User: The target is a YgiT-type zinc finger protein from the Terrabacteria group.

Target sequence: MLLRHICEVCGKEEILTSDQAFNQGWDYPPKMGFQIVSPRTCGSCGISGTLWWAMTMEGKQIADLSQQQRETLHRILNEPDSIAVPN

Starting nanobody, numbered sequentially along the chain: EVQLVESGGRLVRTGGSLRLSCAASGYTSSYYPMGWFRQAPGKEREVVAAIFPRDRNTWYADSVKGRFTISRDNAKNTVYLQMNSLKPEDTAVYYCARSDEGFVNVLIESAYDYWGQGTQVTVSS

Folding the sequences together gives this model.
Amino acid sequence: MLLRHICEVCGKEEILTSDQAFNQGWDYPPKMGFQIVSPRTCGSCGISGTLWWAMTMEGKQIADLSQQQRETLHRILNEPDSIAVPN
Amino acid sequence: EVQLVESGGRLVRTGGSLRLSCAASGYTSSYYPMGWFRQAPGKEREVVAAIFPRDRNTWYADSVKGRFTISRDNAKNTVYLQMNSLKPEDTAVYYCARSDEGFVNVLIESAYDYWGQGTQVTVSS
Repeated sequence: MLLRHICEVCGKEEILTSDQAFNQGWDYPPKMGFQIVSPRTCGSCGISGTLWWAMTMEGKQIADLSQQQRETLHRILNEPDSIAVPN
Repeated sequence: EVQLVESGGRLVRTGGSLRLSCAASGYTSSYYPMGWFRQAPGKEREVVAAIFPRDRNTWYADSVKGRFTISRDNAKNTVYLQMNSLKPEDTAVYYCARSDEGFVNVLIESAYDYWGQGTQVTVSS
């Protein structure tokens, strides 16, 4: 299934299958699951700029997130619909 | 079954360098985070360094930052800890560990599923 892969660090966007994304070094989960906020990064970016890092490594709570981070959270929690490819 | 074996621990003088190795047997890959922990006599075990999936990031405790470097050789299924500018307070048994999950809090022991037996590092003054 083709989906819009959006890097939360650099904003790079590519339309890929899960296998294509994996082979290009993306950190996108192959099955997008309920409440999984793991890194969504391209192969060129590290994960320290991700929402996952902020919440897990820096201990930020939802109330501590920036507006951009809240937008990223909303996009991730609404996958795959939030990243669907238009007809 | 995954098994981890540390090696390279020995006696070194203050200011010296030492490289620890952690060889993995069984199934493993760069998708699993790995960490180095240490336990000094009479103290709790503490996280020293960690390497994240795909080797894209590393983490270091403040006490070793700038002196220690974690790295991974995926062809050899081996993780290294390069220790430079060693101090007597670095004396400890060093353990490597691996998690079964790619993205976990690498700073806590409960995130790790497999542990080595440890290797002793002693830094003399």

None of these binders has been made or assayed; all structures and binding effects are predictions.

What consequence does R56->H in the binder have for binding?

Reply: Predicted binding becomes much weaker. In CDR2, R56 lies against target G43 and hydrogen-bonds to the backbone of G43 and C45. With histidine, no reliable binding pose emerges, perhaps because the shorter side chain cannot reach that loop.

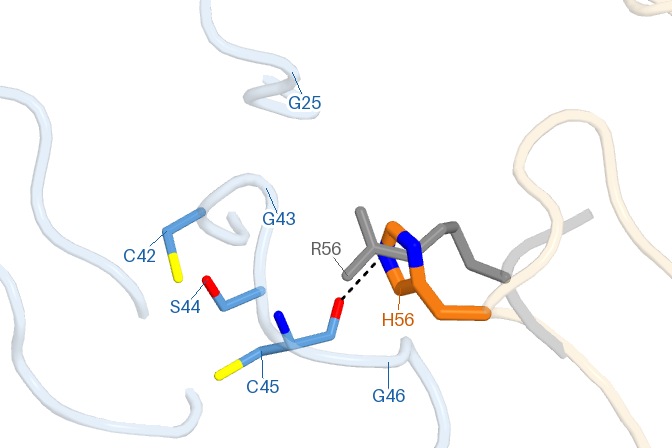
R56->H near target G43 and C45, with the old side chain gray, the new one orange and target residues blue. These views use one predicted model apiece and draw its polar contacts as dashes; only those that persist from model to model count as bonds in the text.

User: Does F103->L cost us anything in binding?

Reply: Yes, predicted binding is lost. F103 in CDR3 rests against target D27, S38, P39, I47 and W52. Leucine keeps S38, P39 and W52 but gives up the other two, suggesting that it fills the site less fully than the ring. A new hydrogen bond from binder N57 to target S48 does not make up the difference.

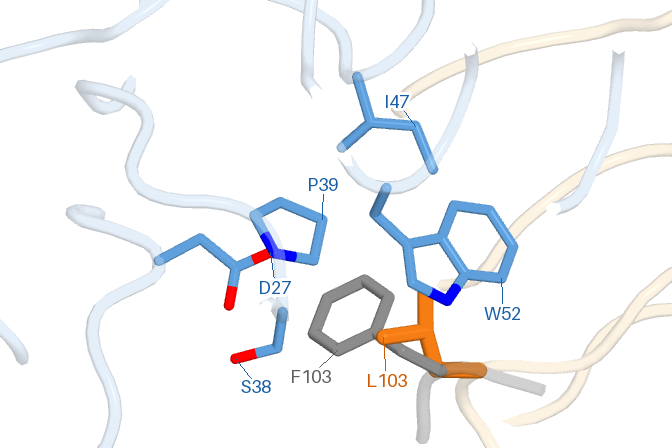
F103->L among target D27, S38, P39, I47 and W52.

User: Rate R56->I as a modification to the binder.

Reply: Very harmful, the predictions say. The variant cannot be placed on the target with confidence. Isoleucine's side chain has no hydrogen-bond donor, so it presumably cannot replace arginine's bonds to the backbone of target G43 and C45.

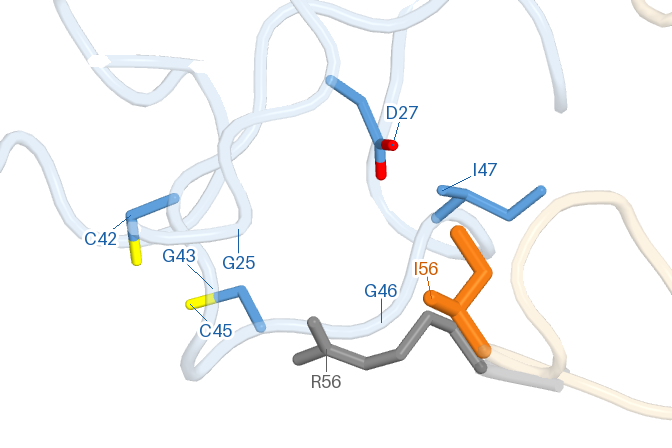
R56->I laid onto the earlier pose, near target G43 and C45.

User: Should T58->I be considered a downgrade from the baseline?

Reply: Yes, a predicted downgrade. T58 in CDR2 only grazes target W53, yet the isoleucine variant has no dependable pose. So marginal a contact does not explain the loss.

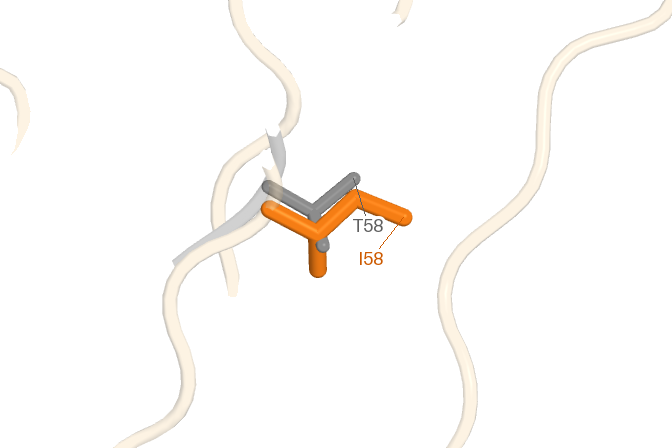
T58->I, with no target residue close enough to draw.

User: If V104->E went into the binder, would the complex be more or less stable?

Reply: Far less stable, as modelled. V104 in CDR3 just brushes target W52 and T56, and glutamate leaves the binding mode uncertain. A charge may be poorly tolerated beside the tryptophan, though these light contacts cannot establish the cause.

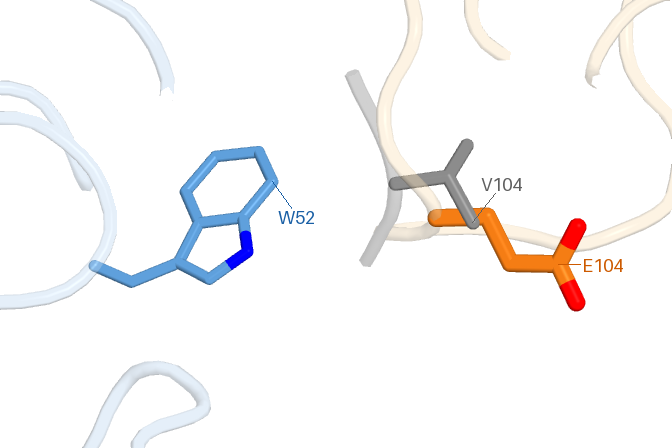
V104->E beside target W52.

User: Up, down or flat: how does N57->V affect binding?

Reply: Sharply down in the prediction. N57 in CDR2 touches target G46, I47 and W53 and hydrogen-bonds to the I47 backbone. Valine yields no convincing complex, which suggests that this position needs a polar group to pair with the backbone.

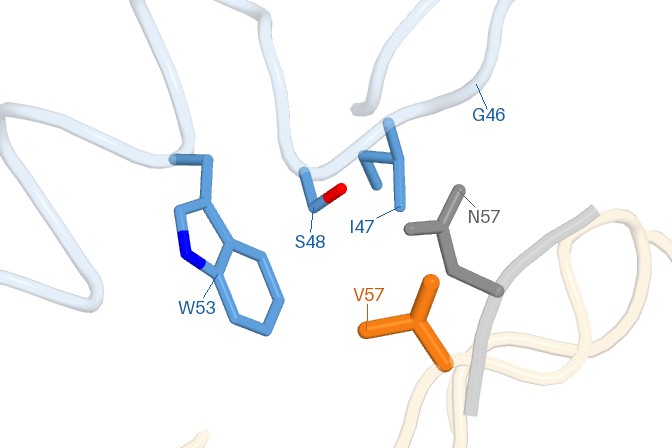
N57->V near target G46, I47, S48 and W53.

User: What does W59->R do to binding?

Reply: Binding is predicted to weaken. W59 in CDR2 leans on target M57, and the arginine variant has no well-defined pose. A broad aromatic face probably suits the nonpolar methionine better than a flexible, charged side chain does.

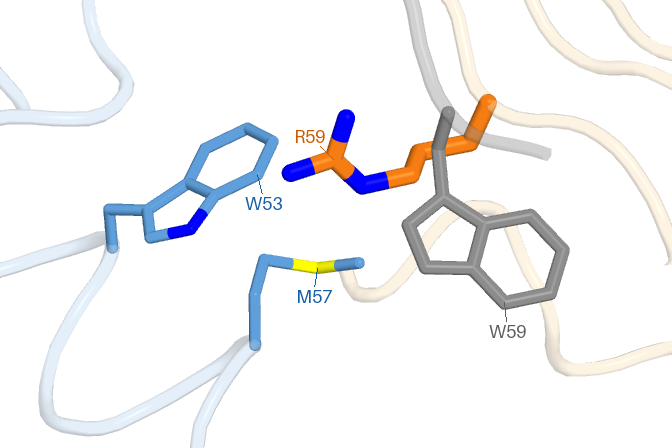
W59->R beside target W53 and M57.

User: Is there a binding cost to R54->L?

Reply: Yes, a large predicted one. R54 in CDR2 lies against target F22 and G25, whereas the leucine variant cannot be positioned reliably. Hydrophobic contact alone seems insufficient here, and arginine's length or polar tip may be needed.

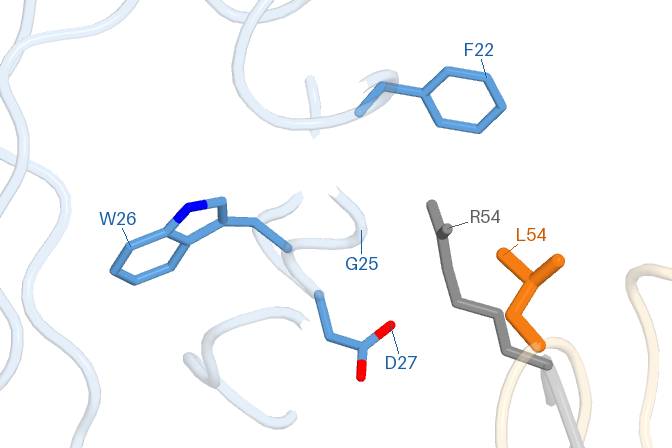
R54->L laid onto the earlier pose, near target F22, G25, W26 and D27.

User: How would you rate F103->I?

Reply: Most likely very harmful to predicted binding. Phenylalanine spans target D27, S38, P39, I47 and W52, but isoleucine gives no trustworthy pose. Since leucine retains part of that footprint, branching next to the backbone may be an added handicap beyond losing the ring.

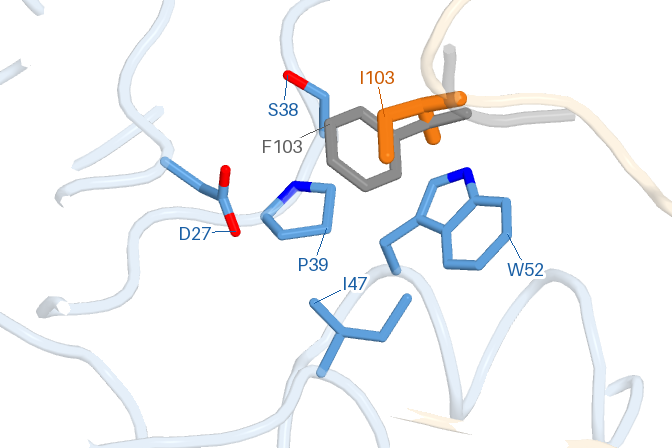
F103->I among target D27, S38, P39, I47 and W52.

User: Would F52->I count as a downgrade?

Reply: Yes, a severe one by prediction. Binder F52 in CDR2 nestles against a hydrophobic patch of target I47, W52, W53 and M57. With isoleucine the placement is unresolved, plausibly because a smaller aliphatic group cannot match the ring's fit against two tryptophans.

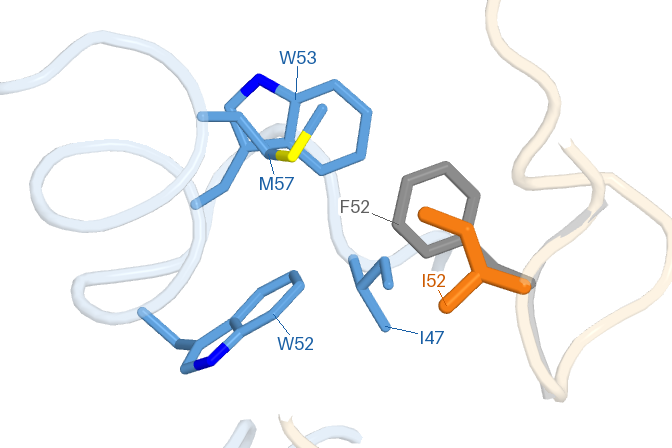
F52->I laid onto the earlier pose, against target I47, W52, W53 and M57.

User: With N57->T, would the complex be more or less stable?

Reply: More stable, as computed, so this round's variant replaces the starting design as the baseline. Threonine keeps the hydrogen bond to the target I47 backbone and the contacts with I47 and W53, while letting go of G46. Binder W59 also gains contact with target W53. Threonine is shaped much like valine, so its hydroxyl is the likely reason the two fare so differently.

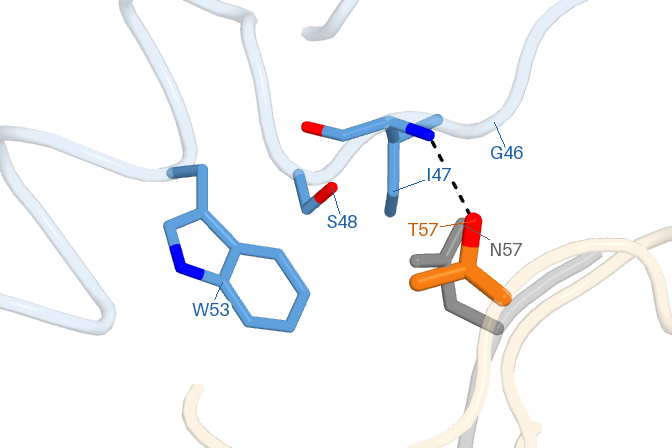
N57->T near target G46, I47, S48 and W53.

User: Is binding up, down or flat with G102->N?

Reply: Flat, according to the prediction. Neither glycine nor asparagine makes a lasting target contact at this CDR3 position, which fits the lack of effect. The mutation is not carried forward.

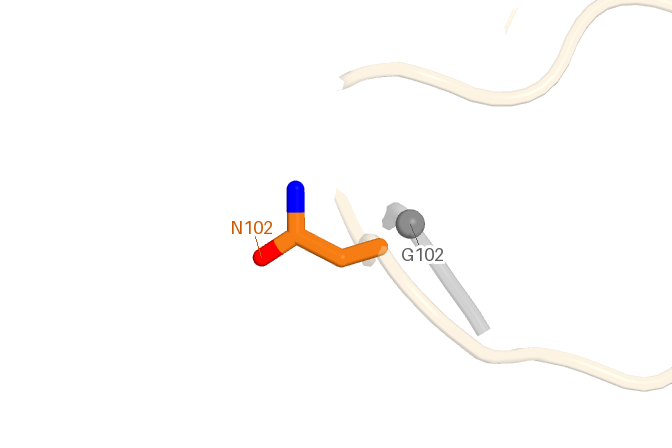
G102->N, with no target residue near enough to show.

User: What consequence does S110->E have?

Reply: Essentially none; predicted binding is about the same, and the baseline keeps S110. Neither side chain at this CDR3 position engages the target consistently. Binder N105 loses a hydrogen bond to the backbone of target T56, apparently at little cost.

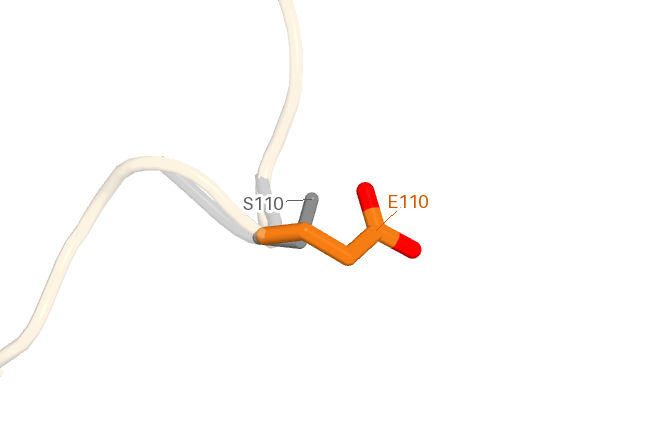
S110->E, with no target residue within drawing range.

User: Does F103->G cost us anything?

Reply: Yes, a great deal of predicted binding. In the baseline, the ring contacts target D27, P39, I47 and W52. Glycine leaves no credible pose, probably because it empties that site and may also loosen CDR3.

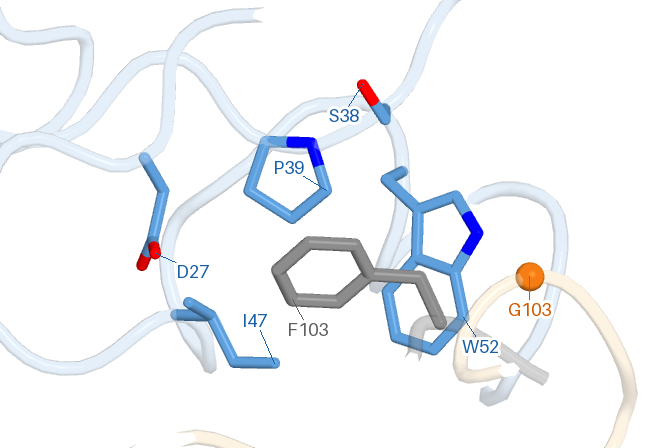
F103->G laid onto the earlier pose, among target D27, P39, I47 and W52.

User: Rate R56->S for its effect on binding.

Reply: It is expected to be very harmful. Baseline R56 touches target G43 and hydrogen-bonds to the backbone of G25 and G43, while the serine variant has no clear binding mode. Together with histidine and isoleucine, this suggests that the site needs both reach and hydrogen-bond donors.

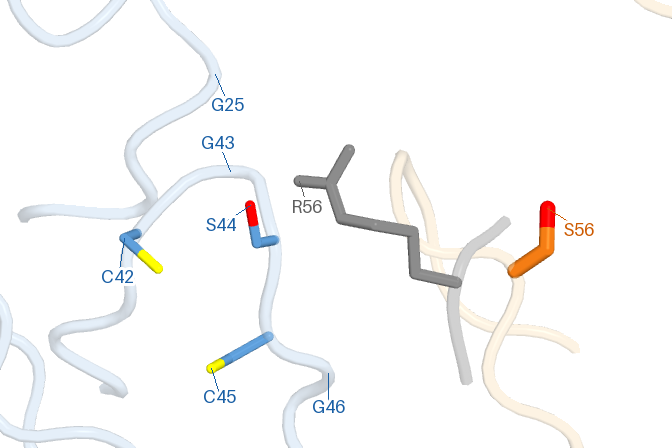
R56->S near target G25, G43 and C45.

User: Is L107->W a downgrade from the baseline?

Reply: Yes, a major predicted downgrade. L107 in CDR3 sits against target M57, and with tryptophan the arrangement of the complex becomes uncertain. The much larger ring may crowd the interface or disturb its own loop.

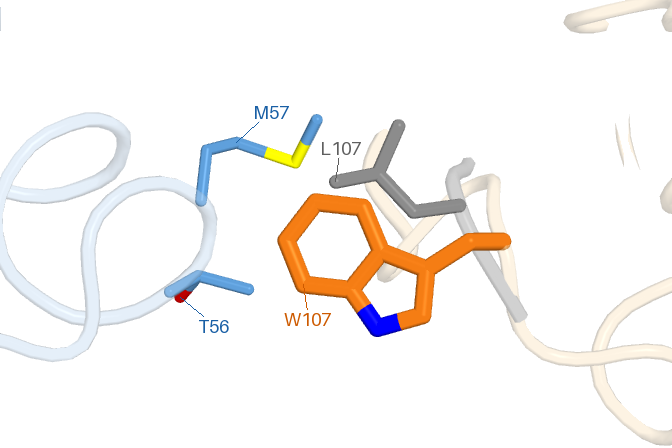
L107->W beside target T56 and M57.

User: Would F103->Q make the complex more or less stable?

Reply: Much less stable in the modelling. The ring's contacts with target D27, P39, I47 and W52 give way to an unsettled pose. A flexible polar amide is probably a poor partner for this largely nonpolar surface.

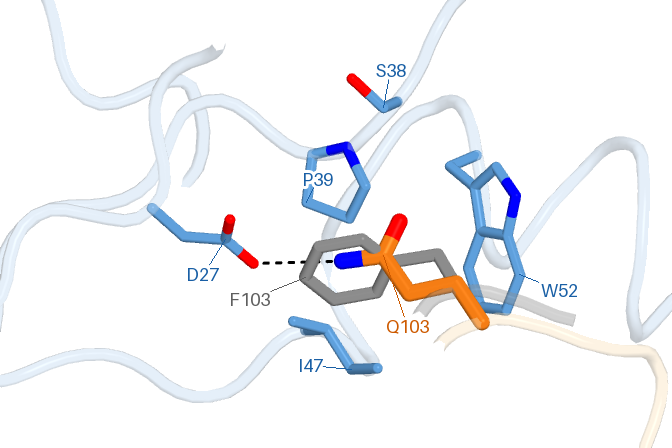
F103->Q among target D27, S38, P39, I47 and W52.

User: Up, down or flat for P33->T?

Reply: Predicted binding goes up, and the mutation joins N57->T in the baseline. Neither proline nor threonine at this CDR1 position stays in contact with the target. Elsewhere, binder Y31 gains a hydrogen bond to target D27, and binder R54 gains one to the backbone of target W26. Binder F52 and L107 both lose touch with target M57. The benefit looks indirect: removing proline's constraint may let the loops settle differently.

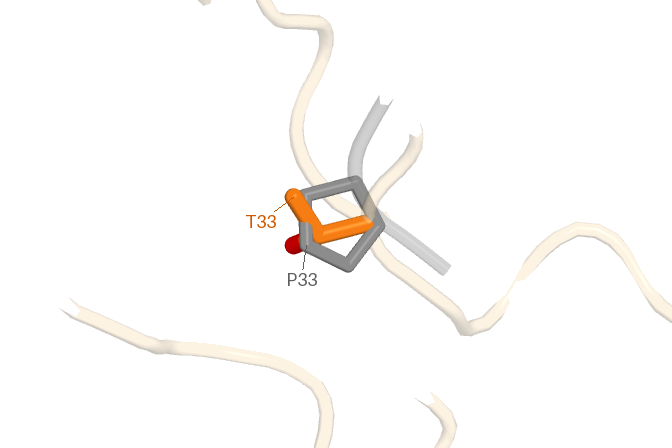
P33->T, with no target residue close enough to appear.

User: What happens to binding with R54->K?

Reply: It becomes far weaker in the prediction, so R54 stays. Arginine rests on target F22 and G25, hydrogen-bonds to the backbone of F22, G25 and W26, and forms a salt bridge with D27. Lysine keeps that bridge but bonds to the backbone of target C42 and C45 instead, and the pose shifts.

Binder F103 picks up target T41 and G46, and binder N105 picks up target W52. However, binder Y31 leaves target F22, and binder R56 loses its hydrogen bond to target G25 and its salt bridge with D27. Charge alone seems insufficient; arginine's flat, branched tip probably holds several backbone groups in a way lysine cannot.

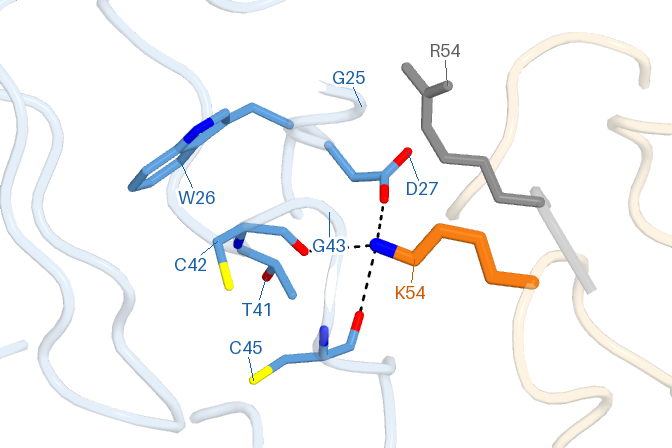
R54->K near target G25, W26, D27, C42 and C45.

User: Which design comes out best overall?

Reply: The one carrying P33->T and N57->T. It is predicted to bind far better than the starting nanobody, with moderate confidence in the modelled interface.

Its sequence is: EVQLVESGGRLVRTGGSLRLSCAASGYTSSYYTMGWFRQAPGKEREVVAAIFPRDRTTWYADSVKGRFTISRDNAKNTVYLQMNSLKPEDTAVYYCARSDEGFVNVLIESAYDYWGQGTQVTVSS

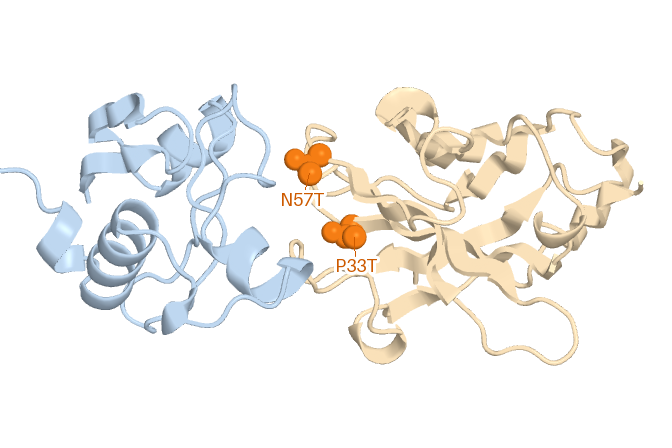
The whole final complex, with the target pale blue, the binder pale orange and the side chains from P33->T and N57->T as orange spheres.

User: What does this target want from a binder?

Reply: The predictions favor aromatic side chains against its hydrophobic surface. Binder F52 covers target I47, W52 and W53; binder F103 covers target P39, I47 and W52 along with D27; and binder W59 covers target W53 and M57. Every nonaromatic replacement tried at these positions fares worse.

For the target's exposed backbone and acidic D27, they favor arginine at binder positions 54 and 56. The first bonds to target F22, G25 and W26, the second to G25, G43 and C45, and both form salt bridges with D27. Binder position 57 does best with a small polar residue, threonine, beside the target I47 backbone. Threonine is also preferred over proline at binder position 33, apparently indirectly.

Binder Y31 adds contacts with target F22 and D27, and binder N105 and V106 meet target T56 and M57 respectively, though no mutation probes their importance.

The predictions argue against replacing either arginine, even with lysine at 54, and against valine at binder position 57, isoleucine at 58, glutamate at 104 and tryptophan at 107. G102->N and S110->E are tolerated but bring no expected gain.